# Shaping a nanobody against a putative Se/S carrier domain

The target is a putative Se/S carrier protein-like domain-containing protein from Tissierellia, possibly just one domain of it.

Target sequence: MENFYCVVTFHVTQHALIFEKFMNNKGIPVKLMPVPRQVSSSCGTAAKVPCELEYNIKKWCIDENIPIDDFHKVENKKGNNWFSKYINK

Starting nanobody: EVQLVESGGGLVQAGGSLRLSCAASGRTSSIVLVGWFRQAPGKERTFVARIYWKVNVPYYADSVKGRFTISRDNAKNTVYLQMNSLKPEDTAIYYCAALVDVSYDDGYDYWGQGTQVTVSS

In silico complex, binder last:
């Protein structure tokens, strides 16, 4: 089983703030962070999200016109176990 | 602070059904997830199902998929576990738990007292 975390990327930083507010209104906290190097060499803001919600996030964003760039799975090389509670406990 | 109270456990014959309830009180607006866990005598507590508090997105352990359904009624601050096609292996104390703090920490933050489910063959 590969250990990974998931991020949403954005074209501009303002979109990350819109997305964070949107997800908070659904009761799902997200964590804004720098775009991981595995995803892009450019600077930018990404949102760390529960991987299990990939389908829901994409559908919600389309349905409610929330601007996102893409959804990425990122290898978790150093034990960044945010949201690990959902699986092991 | 969140308080959780389970109910609906009991004795049922194999193949039967039970519906468990988990009533939440206190600072319920801070809840992210509610999960059900179970613990059989002499065994570790294991995950059964979870659902997000404000959106209807459920997840199930493989051992219960297709037999158990988790749902919520936000007007009543209650999460339900509908258990169908029960097997003796489902015999356990069932606990509900609430996740509030998503920071790096092991486990759910608040737990109910548990409700006994016994499935006779």
């Amino acid at each position: 089983m590969e250990n990974f975390y998931c991020v949403v990327t954005f074209h501009v930083t303002q979109h990350a703030l819109i997305f964070e507010k949107f997800m908070n209104n659904k009761g799902i906290p997200v964590k804004l962070m720098p775009v991981p190097r595995q995803v892009s060499s450019s600077c930018g803001t990404a949102a760390k999200v529960p991987c299990e919600l990939e389908y829901n996030i994409k559908k919600w964003c389309i349905d409610e016109n929330i601007p996102i760039d893409d959804f990425h799975k990122v290898e978790n090389k150093k034990g960044n176990n945010w949201f690990s509670k959902y699986i092991n406990k | 602070e969140v308080q959780l109270v389970e109910s609906g456990g009991g004795l049922v014959q194999a193949g039967g059904s039970l519906r468990l309830s988990c009533a939440a009180s206190g600072r319920t607006s801070s809840i992210v997830l509610v999960g059900w866990f179970r613990q059989a005598p002499g065994k570790e507590r294991t995950f059964v199902a979870r659902i997000y508090w404000k959106v209807n997105v459920p997840y199930y352990a493989d051992s219960v998929k297709g037999r158990f359904t988790i749902s919520r009624d936000n007007a009543k601050n209650t999460v339900y576990l509908q258990m169908n096609s029960l097997k003796p292996e489902d015999t356990a104390i069932y606990y509900c738990a609430a996740l509030v703090d998503v920071s790096y920490d092991d486990g759910y933050d608040y737990w109910g007292q548990g409700t006994q489910v016994t499935v006779s063959s």

Every structure and binding outcome here is a computer prediction, not a measurement. Numbering runs sequentially along each chain, with no antibody scheme, and substitutions are always in the binder.

The starting design rests largely on CDR2. Its R50 forms a salt bridge with target E52, while Y52 and Y59 hydrogen-bond to the same residue. V55 and V57 lie against the target's helical W60. CDR1 meets the target's loop at P29, and CDR3 reaches both P29 and the C-terminal tail.

## Variant 1: Y52L, Y104W, G107L, D109T

Binder Y52 lies against target I28, E52 and L53. In CDR3, Y104 touches target N81, G107 grazes the tail, and D109 has no stable partner.

Predicted binding with these substitutions worsens sharply, and no reliable pose emerges. Leucine lacks tyrosine's ring and hydroxyl, a plausible cause, though the other substitutions may contribute.

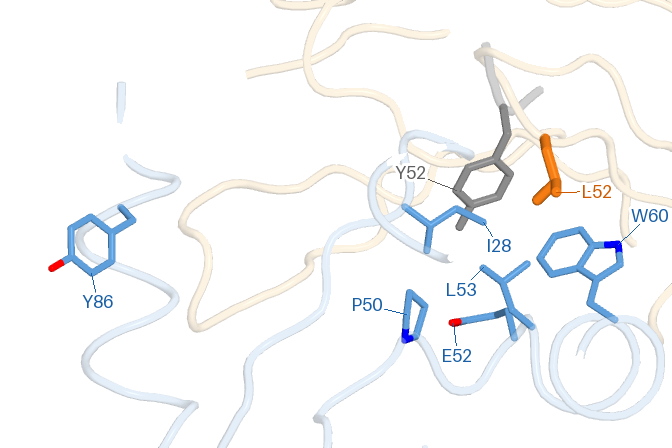
Y52L near target I28, E52 and L53, with the old side chain gray, the new one orange and target residues blue. Only one of the repeated predictions is pictured each time, with dashes for its possible hydrogen bonds; a bond that most other predictions lack is treated as absent in the text.

## Variant 2: K54R, V102N, Y104P

Binder K54 hydrogen-bonds to the backbone of target N25 and rests on K26 and G27. V102 sits against target P29, W82 and F83, and Y104 against N81.

The predicted effect on binding is unfavorable. R54 reproduces the lysine's contacts, but N102 and P104 find no lasting partners. Binder D101 picks up target P29, probably too little to replace the lost hydrophobic packing.

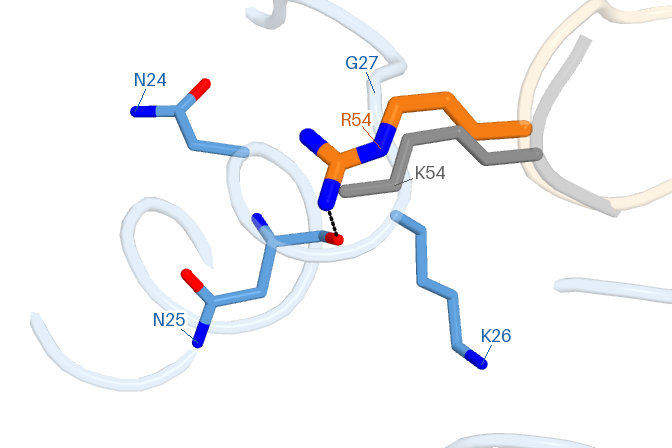
K54R beside target N25, K26 and G27.

## Variant 3: K54R, Y104P, D106L

The substitutions at 54 and 104 recur, now with one at D106, which skims target K85 and K89.

The binder is expected to bind less tightly. P104 meets target W82, L106 finds no partner, and V102 loses its backbone hydrogen bond to W82. Proline may distort CDR3 in this pose.

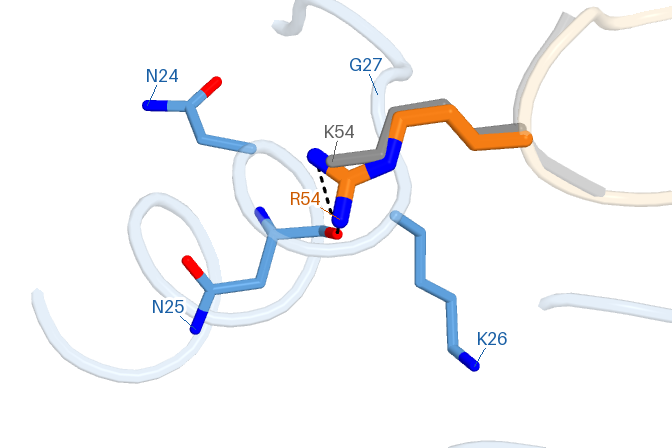
K54R with target residues N24 through G27.

## Variant 4: V32K, L33V, K54R

In CDR1, V32 contacts target P29 and L33 brushes Y86. K54 in CDR2 still lies along the target's N25 to G27.

This set is a predicted gain for binding and becomes the running best. The binder shifts: K32 meets target G27, V33 takes over P29, and R54 keeps the bond to N25. Binder Y52 now also reaches target P29 and P50, so better seating of its ring may explain the gain.

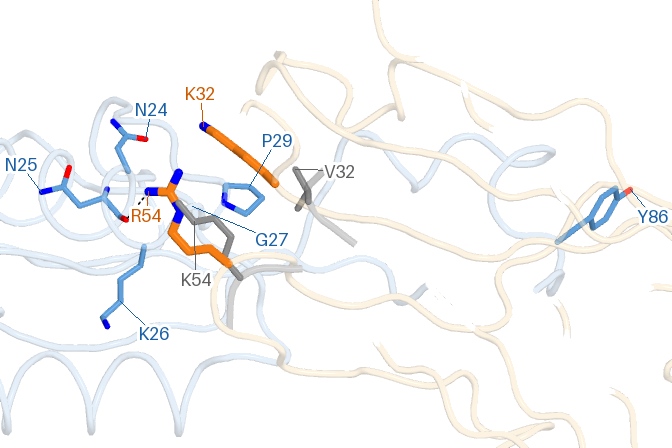
K54R and V32K near target N25, K26, G27 and P29.

## Variant 5: S29D, V102N, Y104P, D106L

In the new pose, binder V102 rests on target P29, while S29, Y104 and D106 have no persistent contacts.

Predicted binding improves, making this the running best. The pose moves again. N102 hydrogen-bonds to target N24 and the V30 backbone, and P104 nestles against P29, V30, K31, K48 and V49. L106 makes only glancing contact, and D29 none that lasts.

All three CDR3 substitutions appeared in variants 2 or 3, where predicted binding fell. Their value seems to depend on the surrounding sequence and pose.

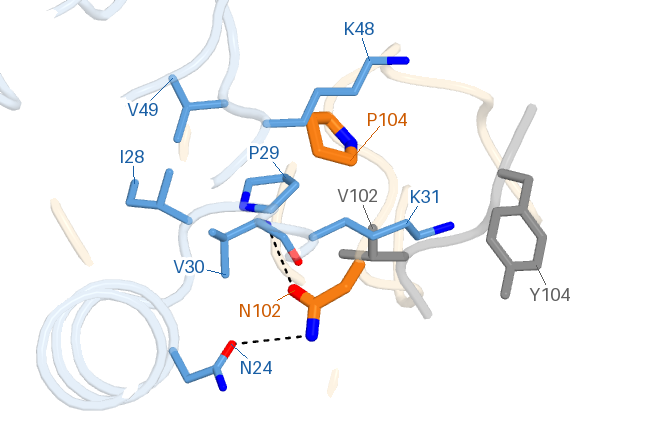
V102N and Y104P among target N24, P29, V30, K31, K48 and V49.

## Variant 6: V34M, N56G, S103D

Binder V34 and N56 have no stable target contacts, and S103 just grazes target P29.

The model shows essentially no effect on binding, so variant 5 stays. None of the new residues engages the target. Binder V57 regains target N56, while N102 loses its bond to N24 and L99 leaves P29, changes that may roughly cancel.

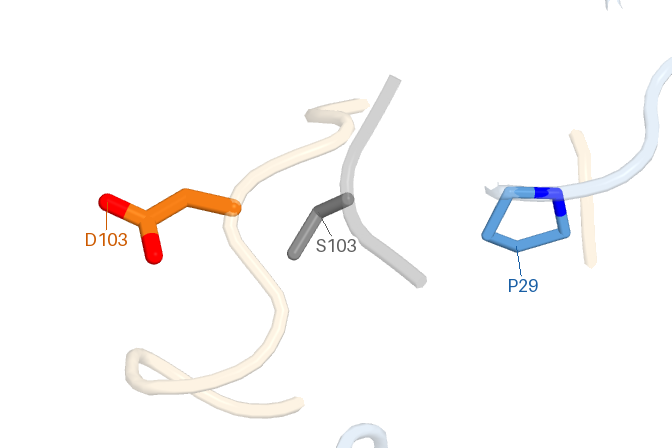
S103D near target P29.

## Variant 7: Y52D, V57T, Y59R, N102S

Binder Y52 now spans target I28, P29, P50, E52 and L53. V57 brushes target L53, N56 and W60, Y59 leans on E52, and N102 bonds to N24 and V30.

The binder is expected to bind far less tightly, and the model cannot place it with confidence. Aspartate would put a negative charge beside target E52 and remove the ring, a likely though unisolated cause.

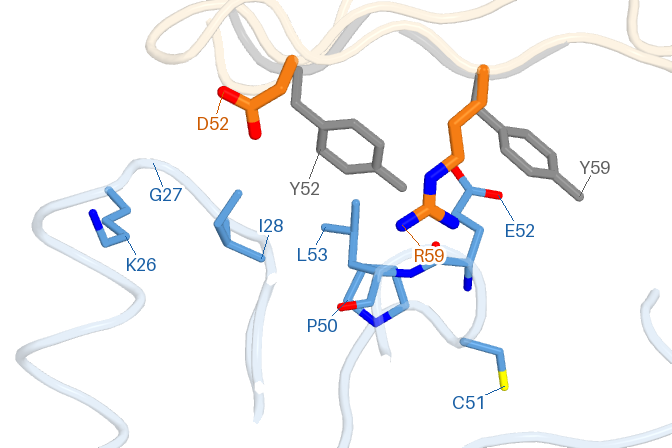
Y52D and Y59R near target I28, E52 and L53, overlaid on the earlier design's pose.

## Variant 8: V57T, L99I, N102R, D105S

Alongside V57 and N102, this variant alters L99, which touches target P29, and D105, which forms a salt bridge with target K48.

The set is a large predicted loss for binding, with no dependable pose. Serine cannot supply the salt bridge, and arginine may be too long for the asparagine's site.

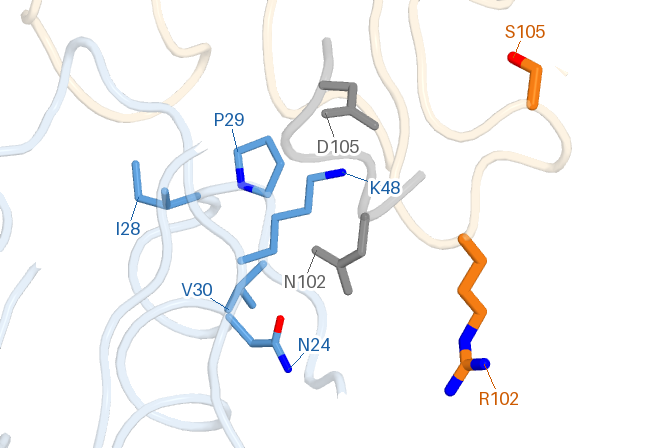
N102R and D105S near target N24, V30 and K48, overlaid on the earlier design's pose.

## Variant 9: K32N, R54K, L99I

Binder K32 contacts target G27 and P29, R54 holds N25 and K26, and L99 rests on P29.

Predicted binding holds about level, and variant 5 remains the running best. As the binder shifts, N32 keeps target G27, K54 keeps K26, and I99 moves to Y86. The hydrogen bonds from 54 and 102 disappear, but L106 settles on target P29, V30 and K31, perhaps compensating.

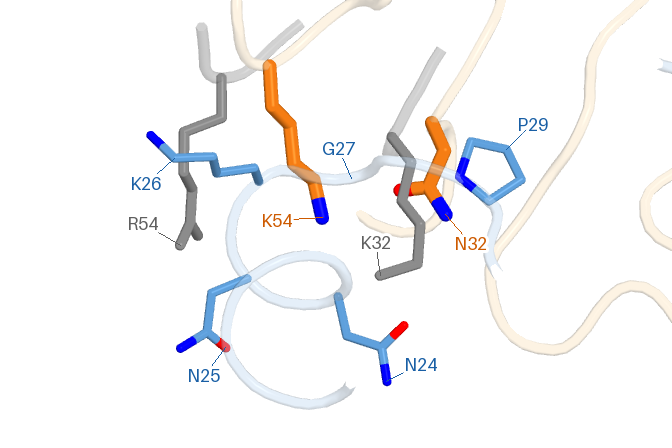
R54K and K32N near target N25, K26, G27 and P29.

## Variant 10: R50K, N102Y, P104L

Binder R50 pairs with target E52, N102 bonds to N24 and V30, and P104 sits among P29, V30, K31, K48 and V49.

The modelled effect is unfavorable. K50 preserves the salt bridge, and Y102 trades hydrogen bonds for packing on target P29, V30 and K31. L104 only skims K31, suggesting that proline's compact, rigid ring fits this patch better.

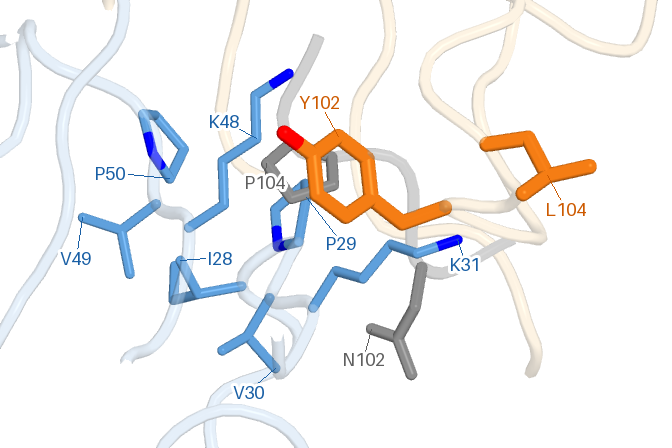
N102Y and P104L beside target P29, V30, K31 and K48.

## Variant 11: R50K, Y52F, V57Y, D105S

Binder R50 and Y52 both engage target E52, V57 lies lightly near W60, and D105 pairs with K48.

The binder is expected to bind much less tightly, and no convincing pose is found. Phenylalanine keeps the ring but cannot hydrogen-bond to target E52. Losing the K48 salt bridge or adding bulk at 57 could matter just as much.

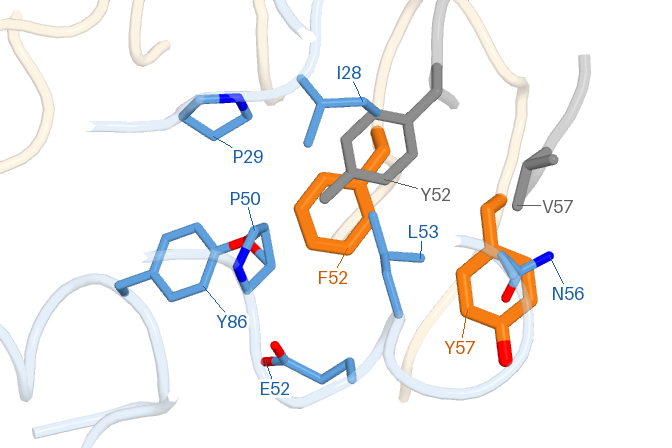
Y52F and V57Y near target P50, E52, L53 and N56.

## Variant 12: Y52F, V55W, Y59G, L106F

Binder Y52 and Y59 contact target E52, V55 sits against K26 and W60, and L106 grazes P29, P50 and E52.

This combination is a steep predicted loss for binding, leaving the pose unresolved. Support around target E52 is stripped away, and tryptophan may crowd the valine's site.

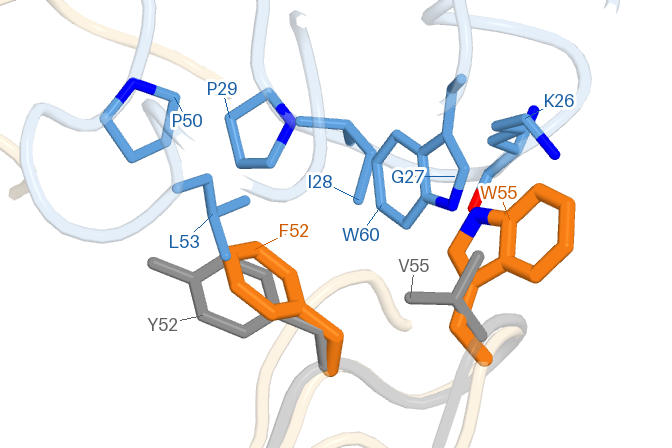
Y52F and V55W near target K26, I28, L53 and W60, overlaid on the earlier design's pose.

## Variant 13: R50Y, Y52F, V55W, P104L

Binder R50 and Y52 grip target E52, V55 touches K26 and W60, and P104 covers the patch around V30.

Predicted binding worsens greatly, without a trustworthy pose. Neither the salt bridge to target E52 nor Y52's hydrogen bond can survive, although the changes at 55 and 104 cloud any attribution.

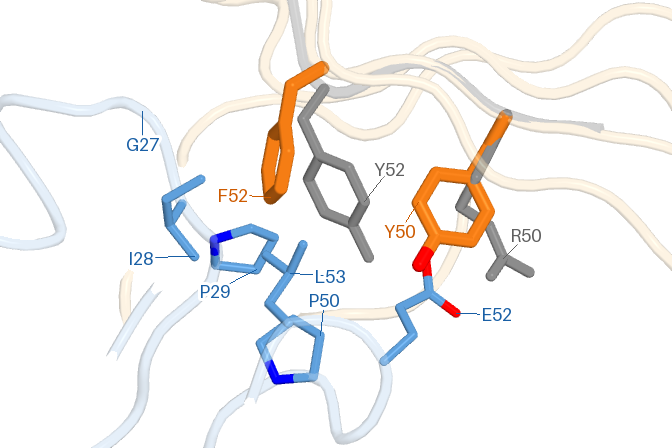
Y52F and R50Y near target P50, E52 and L53, overlaid on the earlier design's pose.

## Variant 14: Y52S, L99V, D105N

Binder Y52 bridges the target's P29 and E52 loops, L99 contacts P29, and D105 pairs with K48.

The predicted effect is strongly unfavorable, and the binder has no well-defined placement. Serine offers a hydroxyl without tyrosine's reach or surface, while asparagine keeps aspartate's shape without its charge. Either could be responsible.

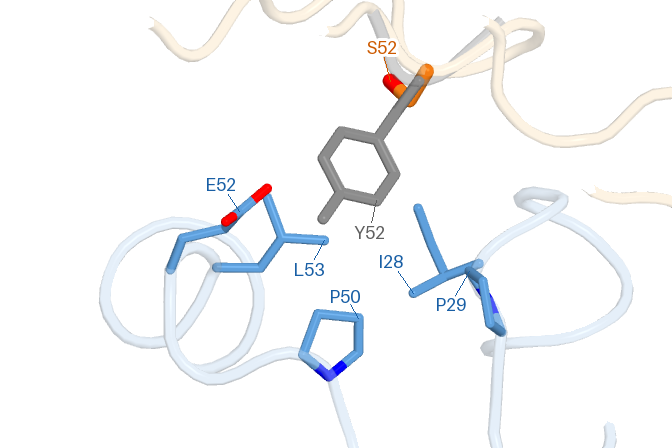
Y52S near target I28, P29, E52 and L53, overlaid on the earlier design's pose.

## Variant 15: V34M, S103D, G107E

Binder V34 and G107 have no lasting target contacts, and S103 brushes target P29.

The binder is expected to bind more tightly, and this becomes the running best. The contacts do not explain why: D103 still only grazes P29, and M34 and E107 have no stable partners. Comparison with variant 6 points to adding E107, keeping binder N56, or both.

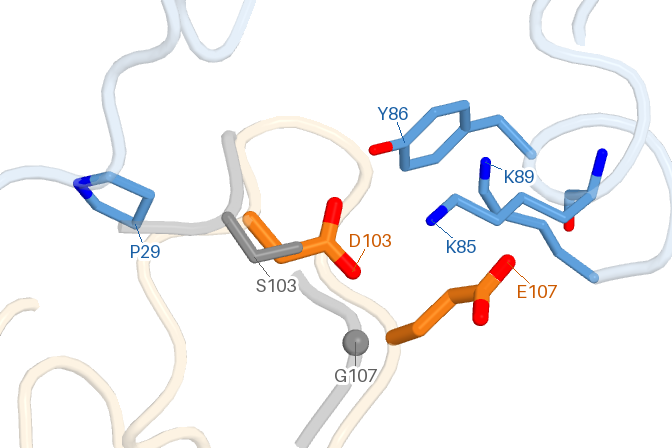
G107E and S103D with target P29, K85, Y86 and K89.

## Variant 16: V33L, V55L, D105A

Binder V33 rests on target P29, V55 on K26 and W60, and D105 pairs with K48.

The set is a major predicted loss for binding. L33 keeps P29 and L55 adds target I28, but A105 cannot form the salt bridge, and binder Y52 loses target I28 and P50. The missing charge and crowding by the leucines are both plausible causes.

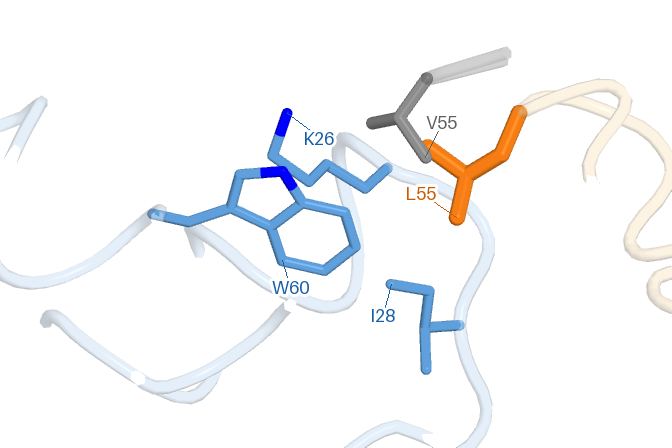
V55L beside target K26, I28 and W60.

## What this target wants

Variant 15 is the best overall, combining the substitutions of variants 4, 5 and 15. It is predicted to bind far better than the start, with a confidently modelled interface.

Final nanobody: EVQLVESGGGLVQAGGSLRLSCAASGRTDSIKVMGWFRQAPGKERTFVARIYWRVNVPYYADSVKGRFTISRDNAKNTVYLQMNSLKPEDTAIYYCAALVDNDPDLEYDYWGQGTQVTVSS

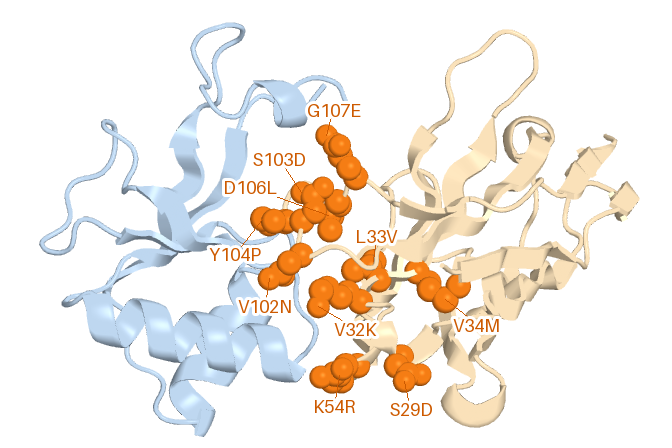
The final complex, with the target pale blue, the binder pale orange, and side chains that differ from the start as orange spheres.

In CDR2, the predictions favor tyrosine at binder position 52, with its ring between the target's loops and its hydroxyl on E52. They also favor a positive charge at 50 and tyrosine at 59 facing that glutamate, and a compact valine at 55 against target W60.

In CDR3, they favor an acid at 105 for target K48 and, in the final pose, proline at 104 and asparagine at 102 around target V30. Aliphatic side chains at 33 and 99 cover target P29, while 32 and 54 tolerate some variation.

The predictions argue against replacing Y52, neutralizing D105, enlarging V55 or altering V57. Every variant doing so fares far worse, though always alongside other substitutions, so no single position's contribution is proven.